The target is the bacterial ribonuclease P protein component.

Target sequence: MSFKFSRARRIRTRTEFQYIYEHGRLYKDEYFRIFYVRTDPTEPGRLGLSISKKLGKAHVRNRLKRLIREGFRTHPELTAGLEMIVQPRSEALTLTSTQFSQRFVAALTALRAR

Starting binder: PPPPPEEDGEEDEDFESPREFILEMLREFLRDRKEGNNPNNGNRFEFYNADGELEASLSEEEFLEILLYLLERMLAKEEEEEEQ

Predicted complex (target, then binder):
């Protein structure tokens, strides 16, 4: 209850998107593009999803959203202190759900080592 | 002989930079309007907290405003750097 309602986690404005985009760094691999900024490492992470309509119809895009949300939620050790916008690339459509989640965790691991 | 490690052929629409991201999103916005799509039926950008709970969603119009603002910011930044 307490940490779920922190002010930083309730930012729901376009200003946050603008900030990440103007001041963030880009991580890119075969399956993901991730724009991210570092915040206070003791704060939980925050996830933005940007999924192009070119990737498919709503149910295809919703599947990708769920997989990214689940990978983000279940790996706080990789996402704490980061605010990010995740864009799956079209190559990600060929992955099974297990492969997708593994590749997403790998991307988070790689960008964090920077 | 082809160039180096990054294969950029059919994947040129993938974004390498904020500028390329902004331009592609504007292109998608214009395409949707030409096809007569309902603006509320277009792409929406969503923000989630660490627990996976939705915190915000952007309409197409809100997204367009952000893109235009970011373009203005990039142009102003380029002008400042020309003072070097």
């Amino acid at each position: 209850m307490s940490f779920k309602f922190s002010r930083a986690r309730r930012i729901r404005t376009r200003t946050e998107f603008q900030y990440i985009y103007e001041h963030g760094r880009l991580y890119k691999d075969e399956y993901f593009r991730i724009f991210y900024v570092r915040t206070d490492p003791t704060e939980p992470g925050r996830l933005g999803l940007s999924i192009s309509k070119k990737l498919g119809k709503a149910h295809v895009r919703n599947r990708l959203k769920r997989l990214i949300r689940e990978g983000f939620r279940t790996h706080p050790e990789l996402t704490a202190g980061l605010e990010m916008i995740v864009q799956p690339r079209s190559e990600a459509l060929t992955l099974t759900s297990t492969q997708f989640s593994q590749r997403f965790v790998a991307a988070l691991t790689a960008l964090r080592a920077r | 002989p082809p160039p180096p490690p990054e294969e950029d052929g059919e994947e040129d629409e993938d974004f390498e930079s904020p500028r390329e991201f902004i331009l592609e999103m504007l292109r998608e916005f214009l395409r949707d309007r030409k096809e007569g799509n309902n603006p509320n039926n277009g792409n929406r950008f969503e923000f989630y907290n660490a627990d996976g709970e939705l915190e915000a969603s952007l309409s197409e119009e809100e997204f367009l405003e952000i893109l235009l603002y970011l373009l203005e910011r990039m142009l102003a930044k380029e002008e400042e750097e020309e003072e070097q």

Nothing here comes from a binding experiment; every structure and outcome is predicted.

What does N43V do to the binder's first strand, where Asn43 only grazes the target's Arg61?

Prediction: The mutant is expected to be a weaker binder, and the starting design remains the working design. It has no reliable bound pose, and such a marginal contact does little to explain the loss.

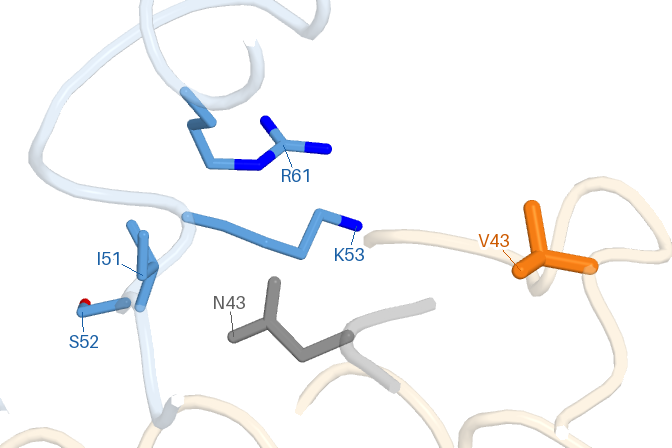
N43V overlaid on the earlier pose near target Ile51, Ser52, Lys53 and Arg61, with the old side chain gray, the new one orange and the target blue. Dashes in these pictures mark polar contacts in a single prediction; the text follows the consensus of the predictions, so the two can differ.

How do E11D, E13R, I22L and E55D fare together? Binder Glu11 and Glu13 have no lasting target contacts, Ile22 rests on target Tyr21, and Glu55 forms a salt bridge with target Arg46.

Prediction: Computed binding is essentially unchanged, so the working design stays. Leu22 and Asp55 preserve the old contacts, probably because their chemistry is so similar, while Asp11 and Arg13 remain uninvolved.

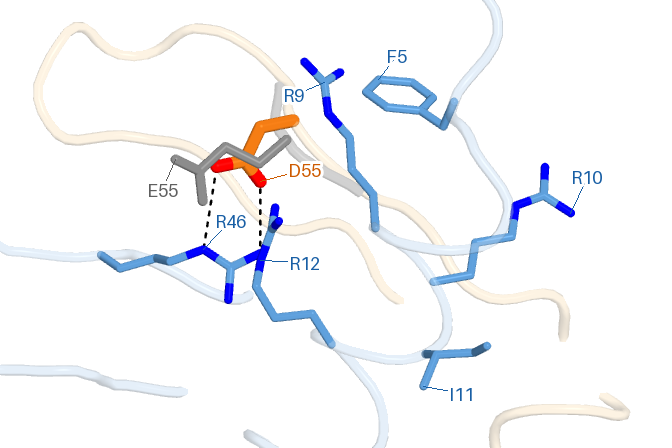
E55D with target Arg46 and nearby Phe5, Arg9 and Arg12.

What about D14Q, P18K, I22A and R73K? Binder Asp14 has no steady partner, Pro18 and Ile22 lean on target Tyr21, and Arg73 pairs with target Glu22.

Prediction: The mutant performs about the same in silico and is not kept. In a shifted pose, Gln14 and Lys18 hydrogen-bond to the target backbone and Lys73 retains the salt bridge. Ala22 loses contact and some second-helix packing disappears, so gains and losses may cancel.

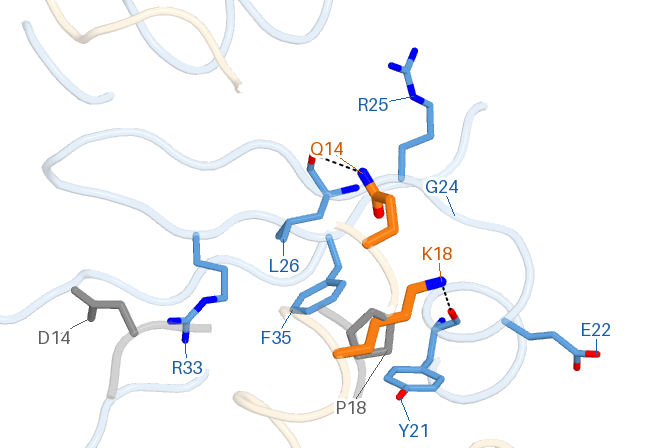
P18K and D14Q by target Tyr21, Arg25, Leu26 and Phe35.

What follows from F15P, F21W, F47M and G52A? Binder Phe15 brushes target Leu26, and Phe21 sits against Tyr21 and Phe35. On the binder's first strand, Phe47 contacts target Phe17, Arg46 and Gly48, while Gly52 in the following loop skims Arg69 and Arg73.

Prediction: This set is predicted to improve binding and becomes the working design. Trp21 keeps the aromatic contacts and adds a hydrogen bond to target Gln87, and flexible Met47 also reaches Thr13 and Leu47. Ala52 nestles against both arginines, its backbone bonding to Arg69, while Pro15 stays peripheral. A closer fit may be responsible, but no single change can be credited.

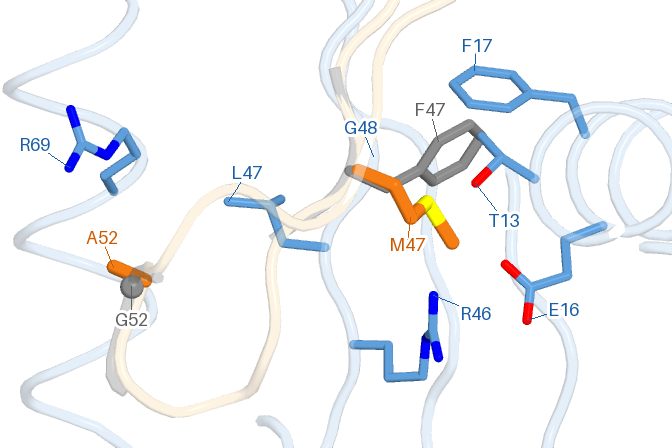
F47M and G52A among target Thr13, Phe17, Arg46, Gly48 and Arg69.

Where do E28D, F45M, A50R and E65K lead? Binder Glu28 hardly reaches target Lys54, Phe45 lies on Ser50, Ala50 shares a backbone hydrogen bond with Gly45, and Glu65 pairs with Arg14.

Prediction: To a large predicted loss, with no dependable pose. One possible cause is Lys65, which puts positive charge where target Arg14 had an acidic partner.

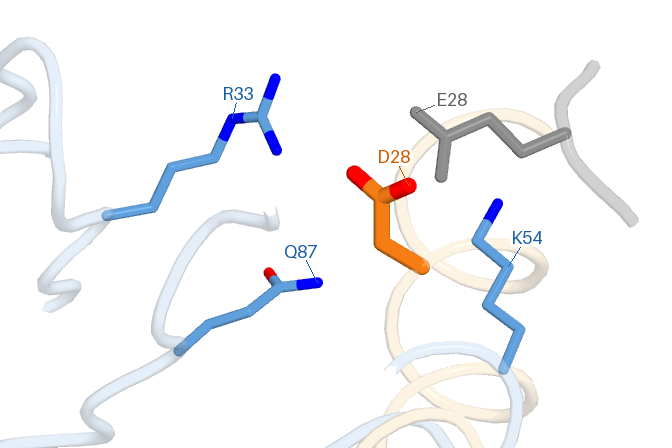
E28D overlaid on the earlier pose near target Arg33, Lys54 and Gln87.

What is the effect of E46P? Binder Glu46 bonds backbone to backbone with target Leu49, and its side chain forms a salt bridge with Lys65.

Prediction: The change is computed to be highly unfavorable, and no convincing complex emerges. Proline lacks both the charge and the backbone NH used in strand pairing, so both interactions are probably compromised.

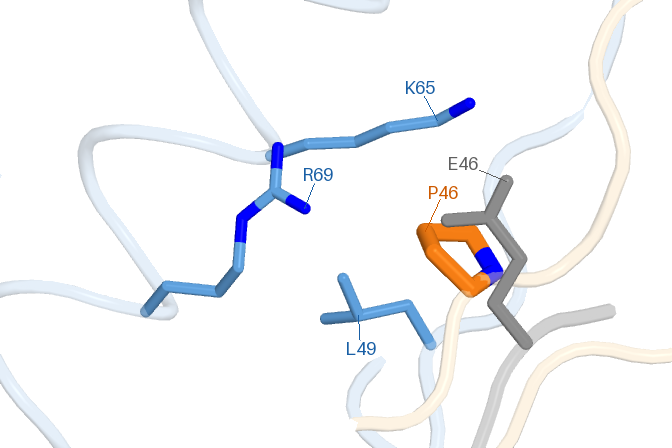
E46P beside target Leu49, Lys65 and Arg69.

And E46R, replacing that same partner of target Leu49 and Lys65?

Prediction: This mutant is expected to be a far weaker binder too, again without a settled pose. Arginine can pair as a strand but would repel Lys65, which suggests that the acid itself matters.

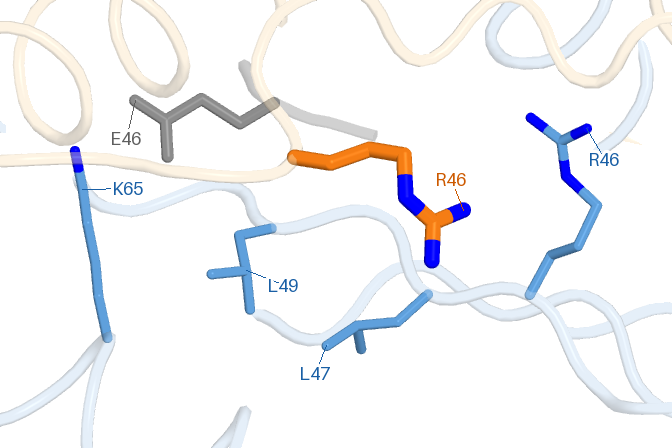
E46R overlaid on the earlier pose near target Leu49 and Lys65.

How does D51Q fare, given that binder Asp51 only brushes target Arg73?

Prediction: It underperforms badly in silico, leaving the pose uncertain. The contacts offer little explanation, though aspartate often stabilizes tight turns and may do so here.

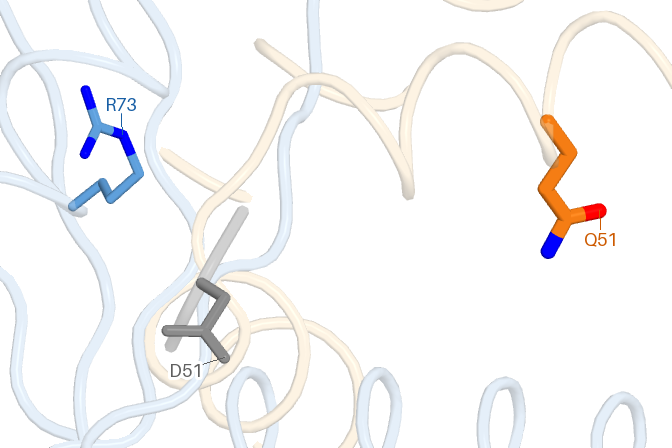
D51Q overlaid on the earlier pose near target Arg73.

What happens with N49K in the same binder loop, where Asn49 lightly touches target Gly45 and Phe72?

Prediction: Computed binding falls sharply, and the binder cannot be placed reliably. Asparagine may shape the turn between the strands, or the added positive charge may suit this basic target poorly.

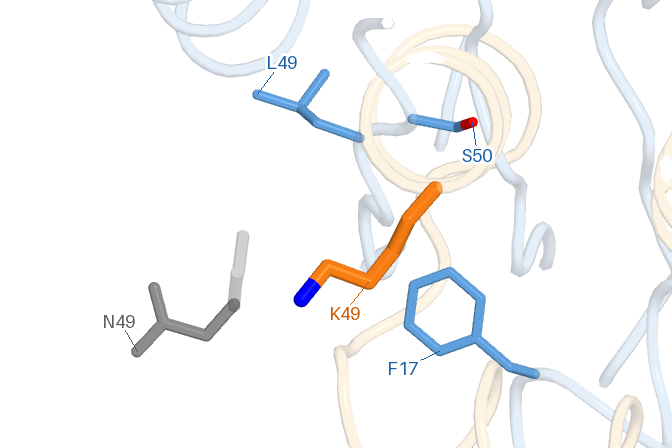
N49K overlaid on the earlier pose, with target Phe17, Leu49 and Ser50.

What comes of N43D, Y48M, E55K and E60Y? Binder Asn43 now has no steady contact. Tyr48 pairs its backbone with target Leu47 and lies against Leu49 and Arg69, while Glu55 and Glu60 form salt bridges with Arg46 and Lys53, respectively.

Prediction: Together they are predicted to impair binding severely, and no trustworthy pose remains. Giving up two salt bridges and a well-packed ring could explain it, though their shares are unknown.

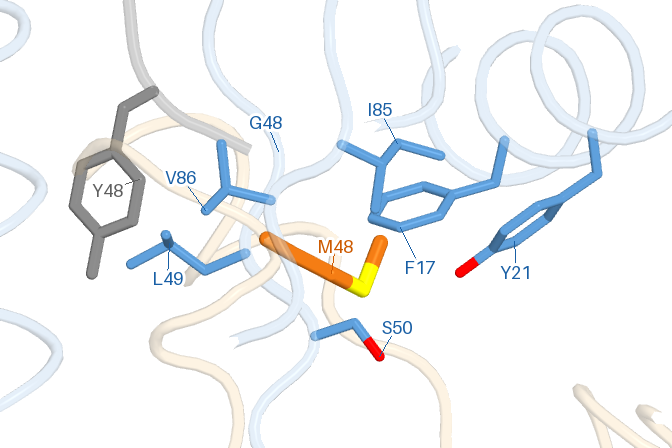
Y48M overlaid on the earlier pose, with target Gly48, Leu49 and Ser50.

How about N43V, R44E, A56G and R73K? Binder Asn43 is unengaged, and Arg44 grazes target Leu49, Ile51 and Lys53. Ala56 contacts target Arg9 and Thr13, and binder Arg73 pairs with Glu22.

Prediction: The mutant outperforms the working design in silico and replaces it. Glu44 bonds to the backbone of target Ile51 and forms salt bridges with Arg61 and Lys65. Val43 lies along target Ser50 to Ser52, and binder Gly42 gains a backbone bond to Lys53. Gly56 makes little contact, and Lys73 keeps its salt bridge.

Placing an acid by this basic patch plausibly helps extend the strand pairing. N43V alone was a predicted loss in the starting design, so its effect may depend on its neighbors.

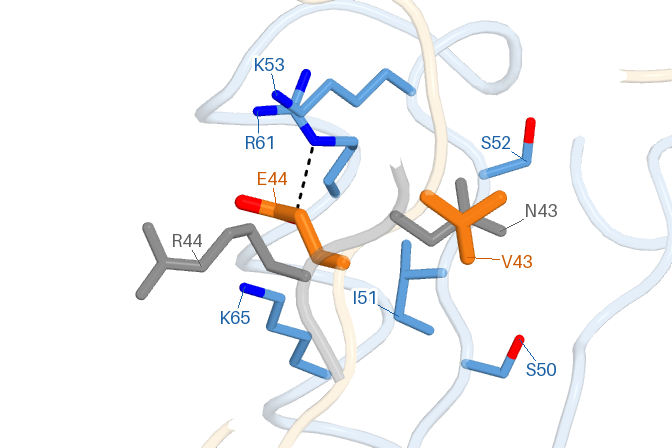
R44E and N43V along target Ser50 to Lys53, with Arg61 and Lys65.

What does R31K do, with binder Arg31 close to the like charge of target Lys54?

Prediction: It is computed to be roughly neutral and is not carried forward. Lys31 has no steady target contact, suggesting that the nearby like charge costs little.

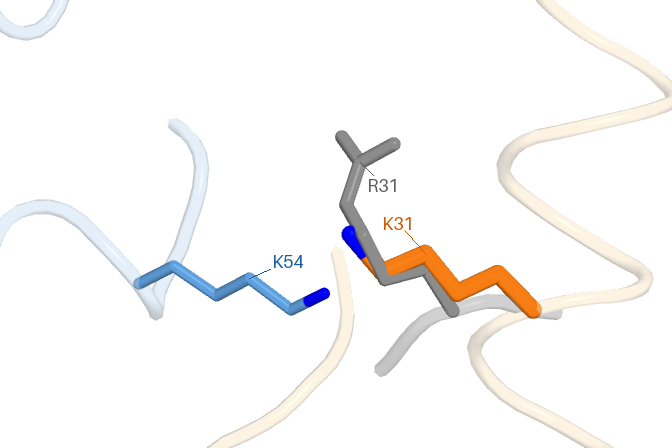
R31K near target Lys54.

How do D14S, E46Q, G56Y and S57H play out? Binder Asp14 skims target Lys28, Glu46 holds Leu49 and Lys65, and Gly56 and Ser57 just reach Phe5 and Thr13.

Prediction: A much weaker binder is expected, with no clear pose. Glutamine resembles glutamate but cannot make the salt bridge, and two new rings may also crowd the binder's second strand.

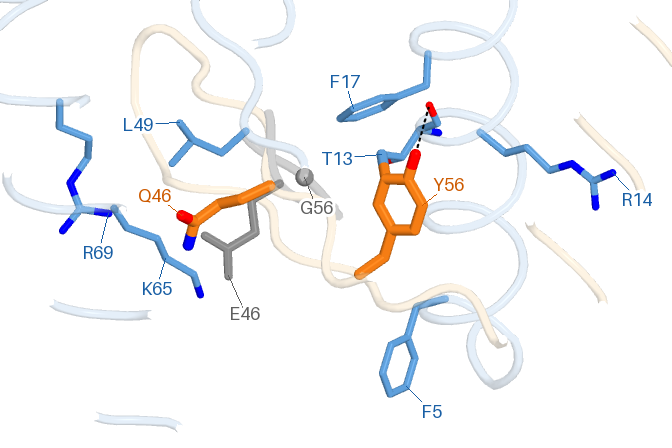
E46Q and G56Y with target Phe5, Thr13, Leu49 and Lys65.

What about E46K, M47I, I66Q and L70W? Alongside binder Glu46 and its Lys65 salt bridge, Met47 contacts target Phe17 and Gly48. In the binder's second helix, Ile66 meets target Arg14 and Gln18, and Leu70 meets Tyr21 and Glu22.

Prediction: The combination is computed to be unfavorable. Lys46 keeps the backbone bond but loses the salt bridge, a likely cost, and binder Val43 slips off Ile51 and Ser52. Ile47 and Trp70 both contact target Phe17 and Gln66 still touches Arg14, apparently without making up the difference.

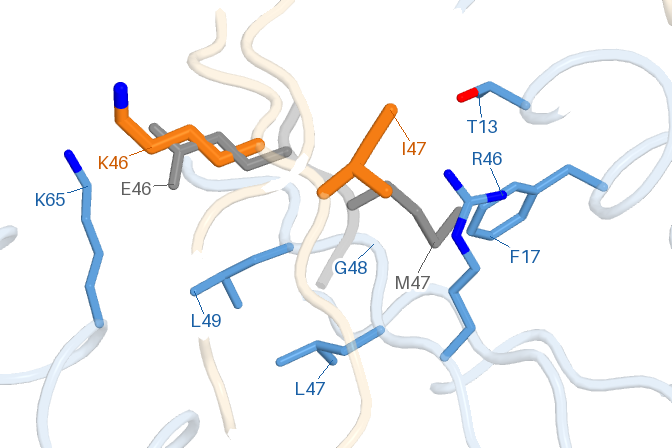
M47I and E46K by target Phe17, Arg46, Leu49 and Lys65.

What results from D14I, M47L, S57W and L58F? Binder Asp14 and Ser57 are barely engaged, while Met47 and Leu58 both press on target Phe17, with Leu58 also touching Arg14.

Prediction: The predicted loss is large, and the pose is unresolved. Extra bulk or altered shape around Phe17 may spoil the fit, but no one change can be blamed.

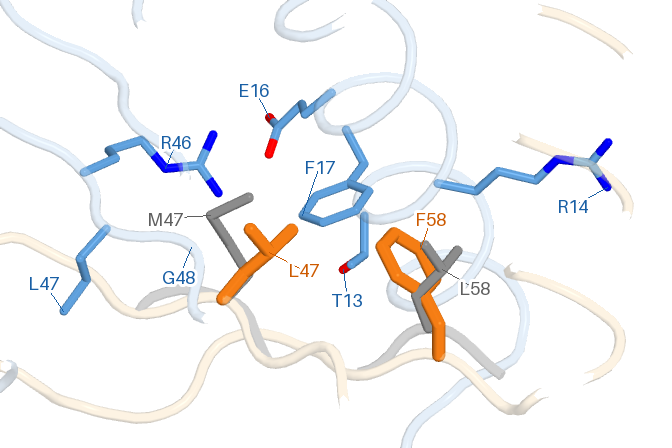
M47L and L58F around target Thr13, Arg14 and Phe17.

What does L58K do to the binder leucine that rests on target Arg14 and Phe17?

Prediction: It is predicted to impair binding greatly. Lys58 merely brushes target Thr13, binder Met47 leaves Phe17, and Val43 loses part of its packing. A positive charge probably fits poorly between an aromatic ring and an arginine.

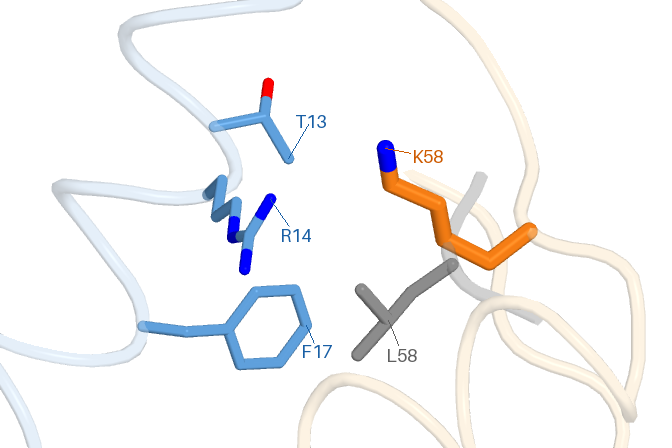
L58K near target Thr13, Arg14 and Phe17.

And P18K by itself, now that binder Pro18 has no lasting target contact?

Prediction: The mutant is expected to be a stronger binder and becomes the working design. Lys18 hydrogen-bonds to the backbone of target Tyr21, Glu22 and Gly24 and lies against Phe35. Its amine probably caps the end of a target helix, where exposed carbonyls welcome positive charge. The earlier neutral mutant containing P18K may have masked this benefit.

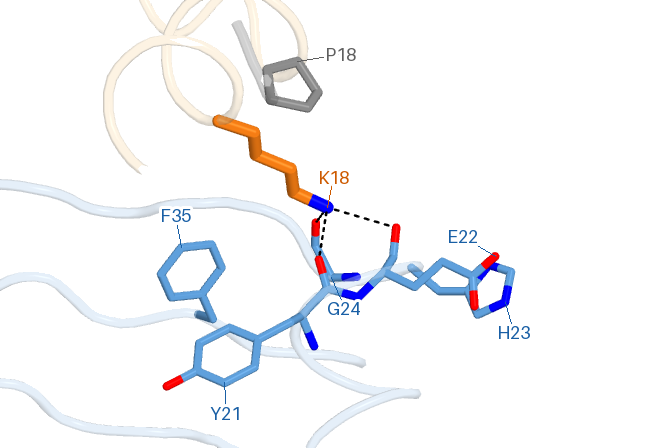
P18K with target Tyr21 to Gly24 and Phe35.

How do D32S, E46L, A50F and L54K fare? Binder Asp32 and Glu46 form salt bridges with target Lys54 and Lys65, respectively. Ala50 sits against Pro44 and bonds to the Gly45 backbone, and Leu54 touches Phe5.

Prediction: The mutant underperforms by a wide margin in silico, with no credible pose. Two lost acids and a bulky ring in the turn are all plausible causes.

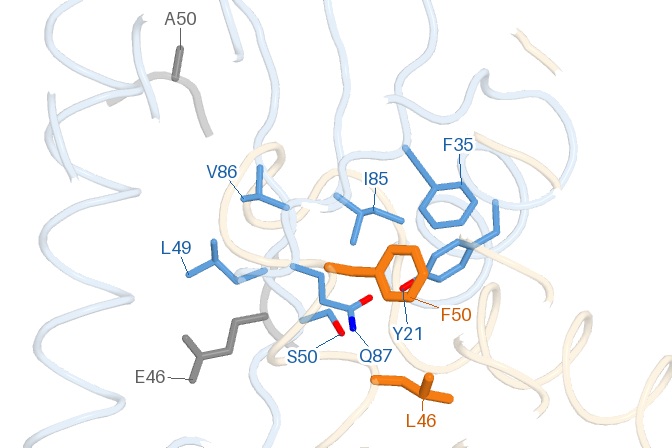
E46L and A50F overlaid on the earlier pose, with target Leu49, Ser50 and Val86.

What happens with E24Q, E44D, A50Y and L58Y? Binder Glu24 pairs with target Arg33, and Glu44 with Arg61 and Lys65. Ala50 meets Pro44 and Gly45, and Leu58 meets Arg14 and Phe17.

Prediction: The set is computed to be strongly unfavorable, and the pose shifts. Asp44 keeps both salt bridges and Tyr58 keeps its packing, but Gln24 loses its salt bridge. Tyr50 comes away from the target and binder Ala52 lets go of Arg69, hinting that the turn has no room for a ring.

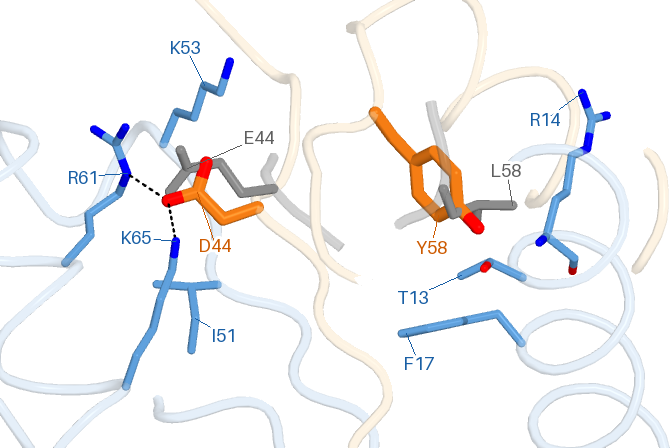
E44D and L58Y with target Arg14, Phe17, Ile51, Arg61 and Lys65.

The best design overall carries F15P, P18K, F21W, N43V, R44E, F47M, G52A, A56G and R73K. It is predicted to bind far better than the start, with a confidently modelled interface.

Final binder: PPPPPEEDGEEDEDPESKREWILEMLREFLRDRKEGNNPNNGVEFEMYNADAELEGSLSEEEFLEILLYLLEKMLAKEEEEEEQ

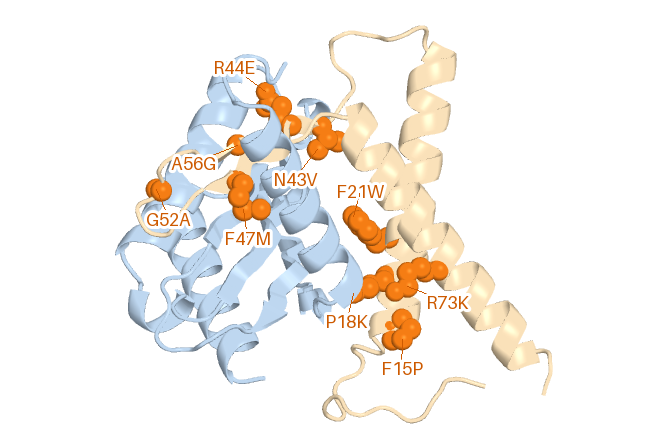
The final complex, target pale blue and binder pale orange, with changed side chains as orange spheres.

The predictions favor a binder that pairs its backbone, from Gly42 to Ala50, along the target stretch from Lys53 back to Gly45. They favor acids at binder positions 44 and 46, facing target Arg61 and Lys65; every mutant that replaces Glu46 is a predicted loss. Binder Glu24, Asp32, Glu55 and Glu65 meet further basic residues, though none is tested alone.

Nonpolar binder side chains at 45, 47, 58 and 66 cover target Phe17, Trp21 lies on target Tyr21 and Phe35, and Tyr48 rests on Leu49 and Arg69. Positive charge suits specific spots: binder Lys18 at the target's helix end and Lys73 beside Glu22. The predictions argue against proline or positive charge at 46, lysine at 58, and replacing Asn49 or Asp51 in the turn, where bulk at 50 also looks risky.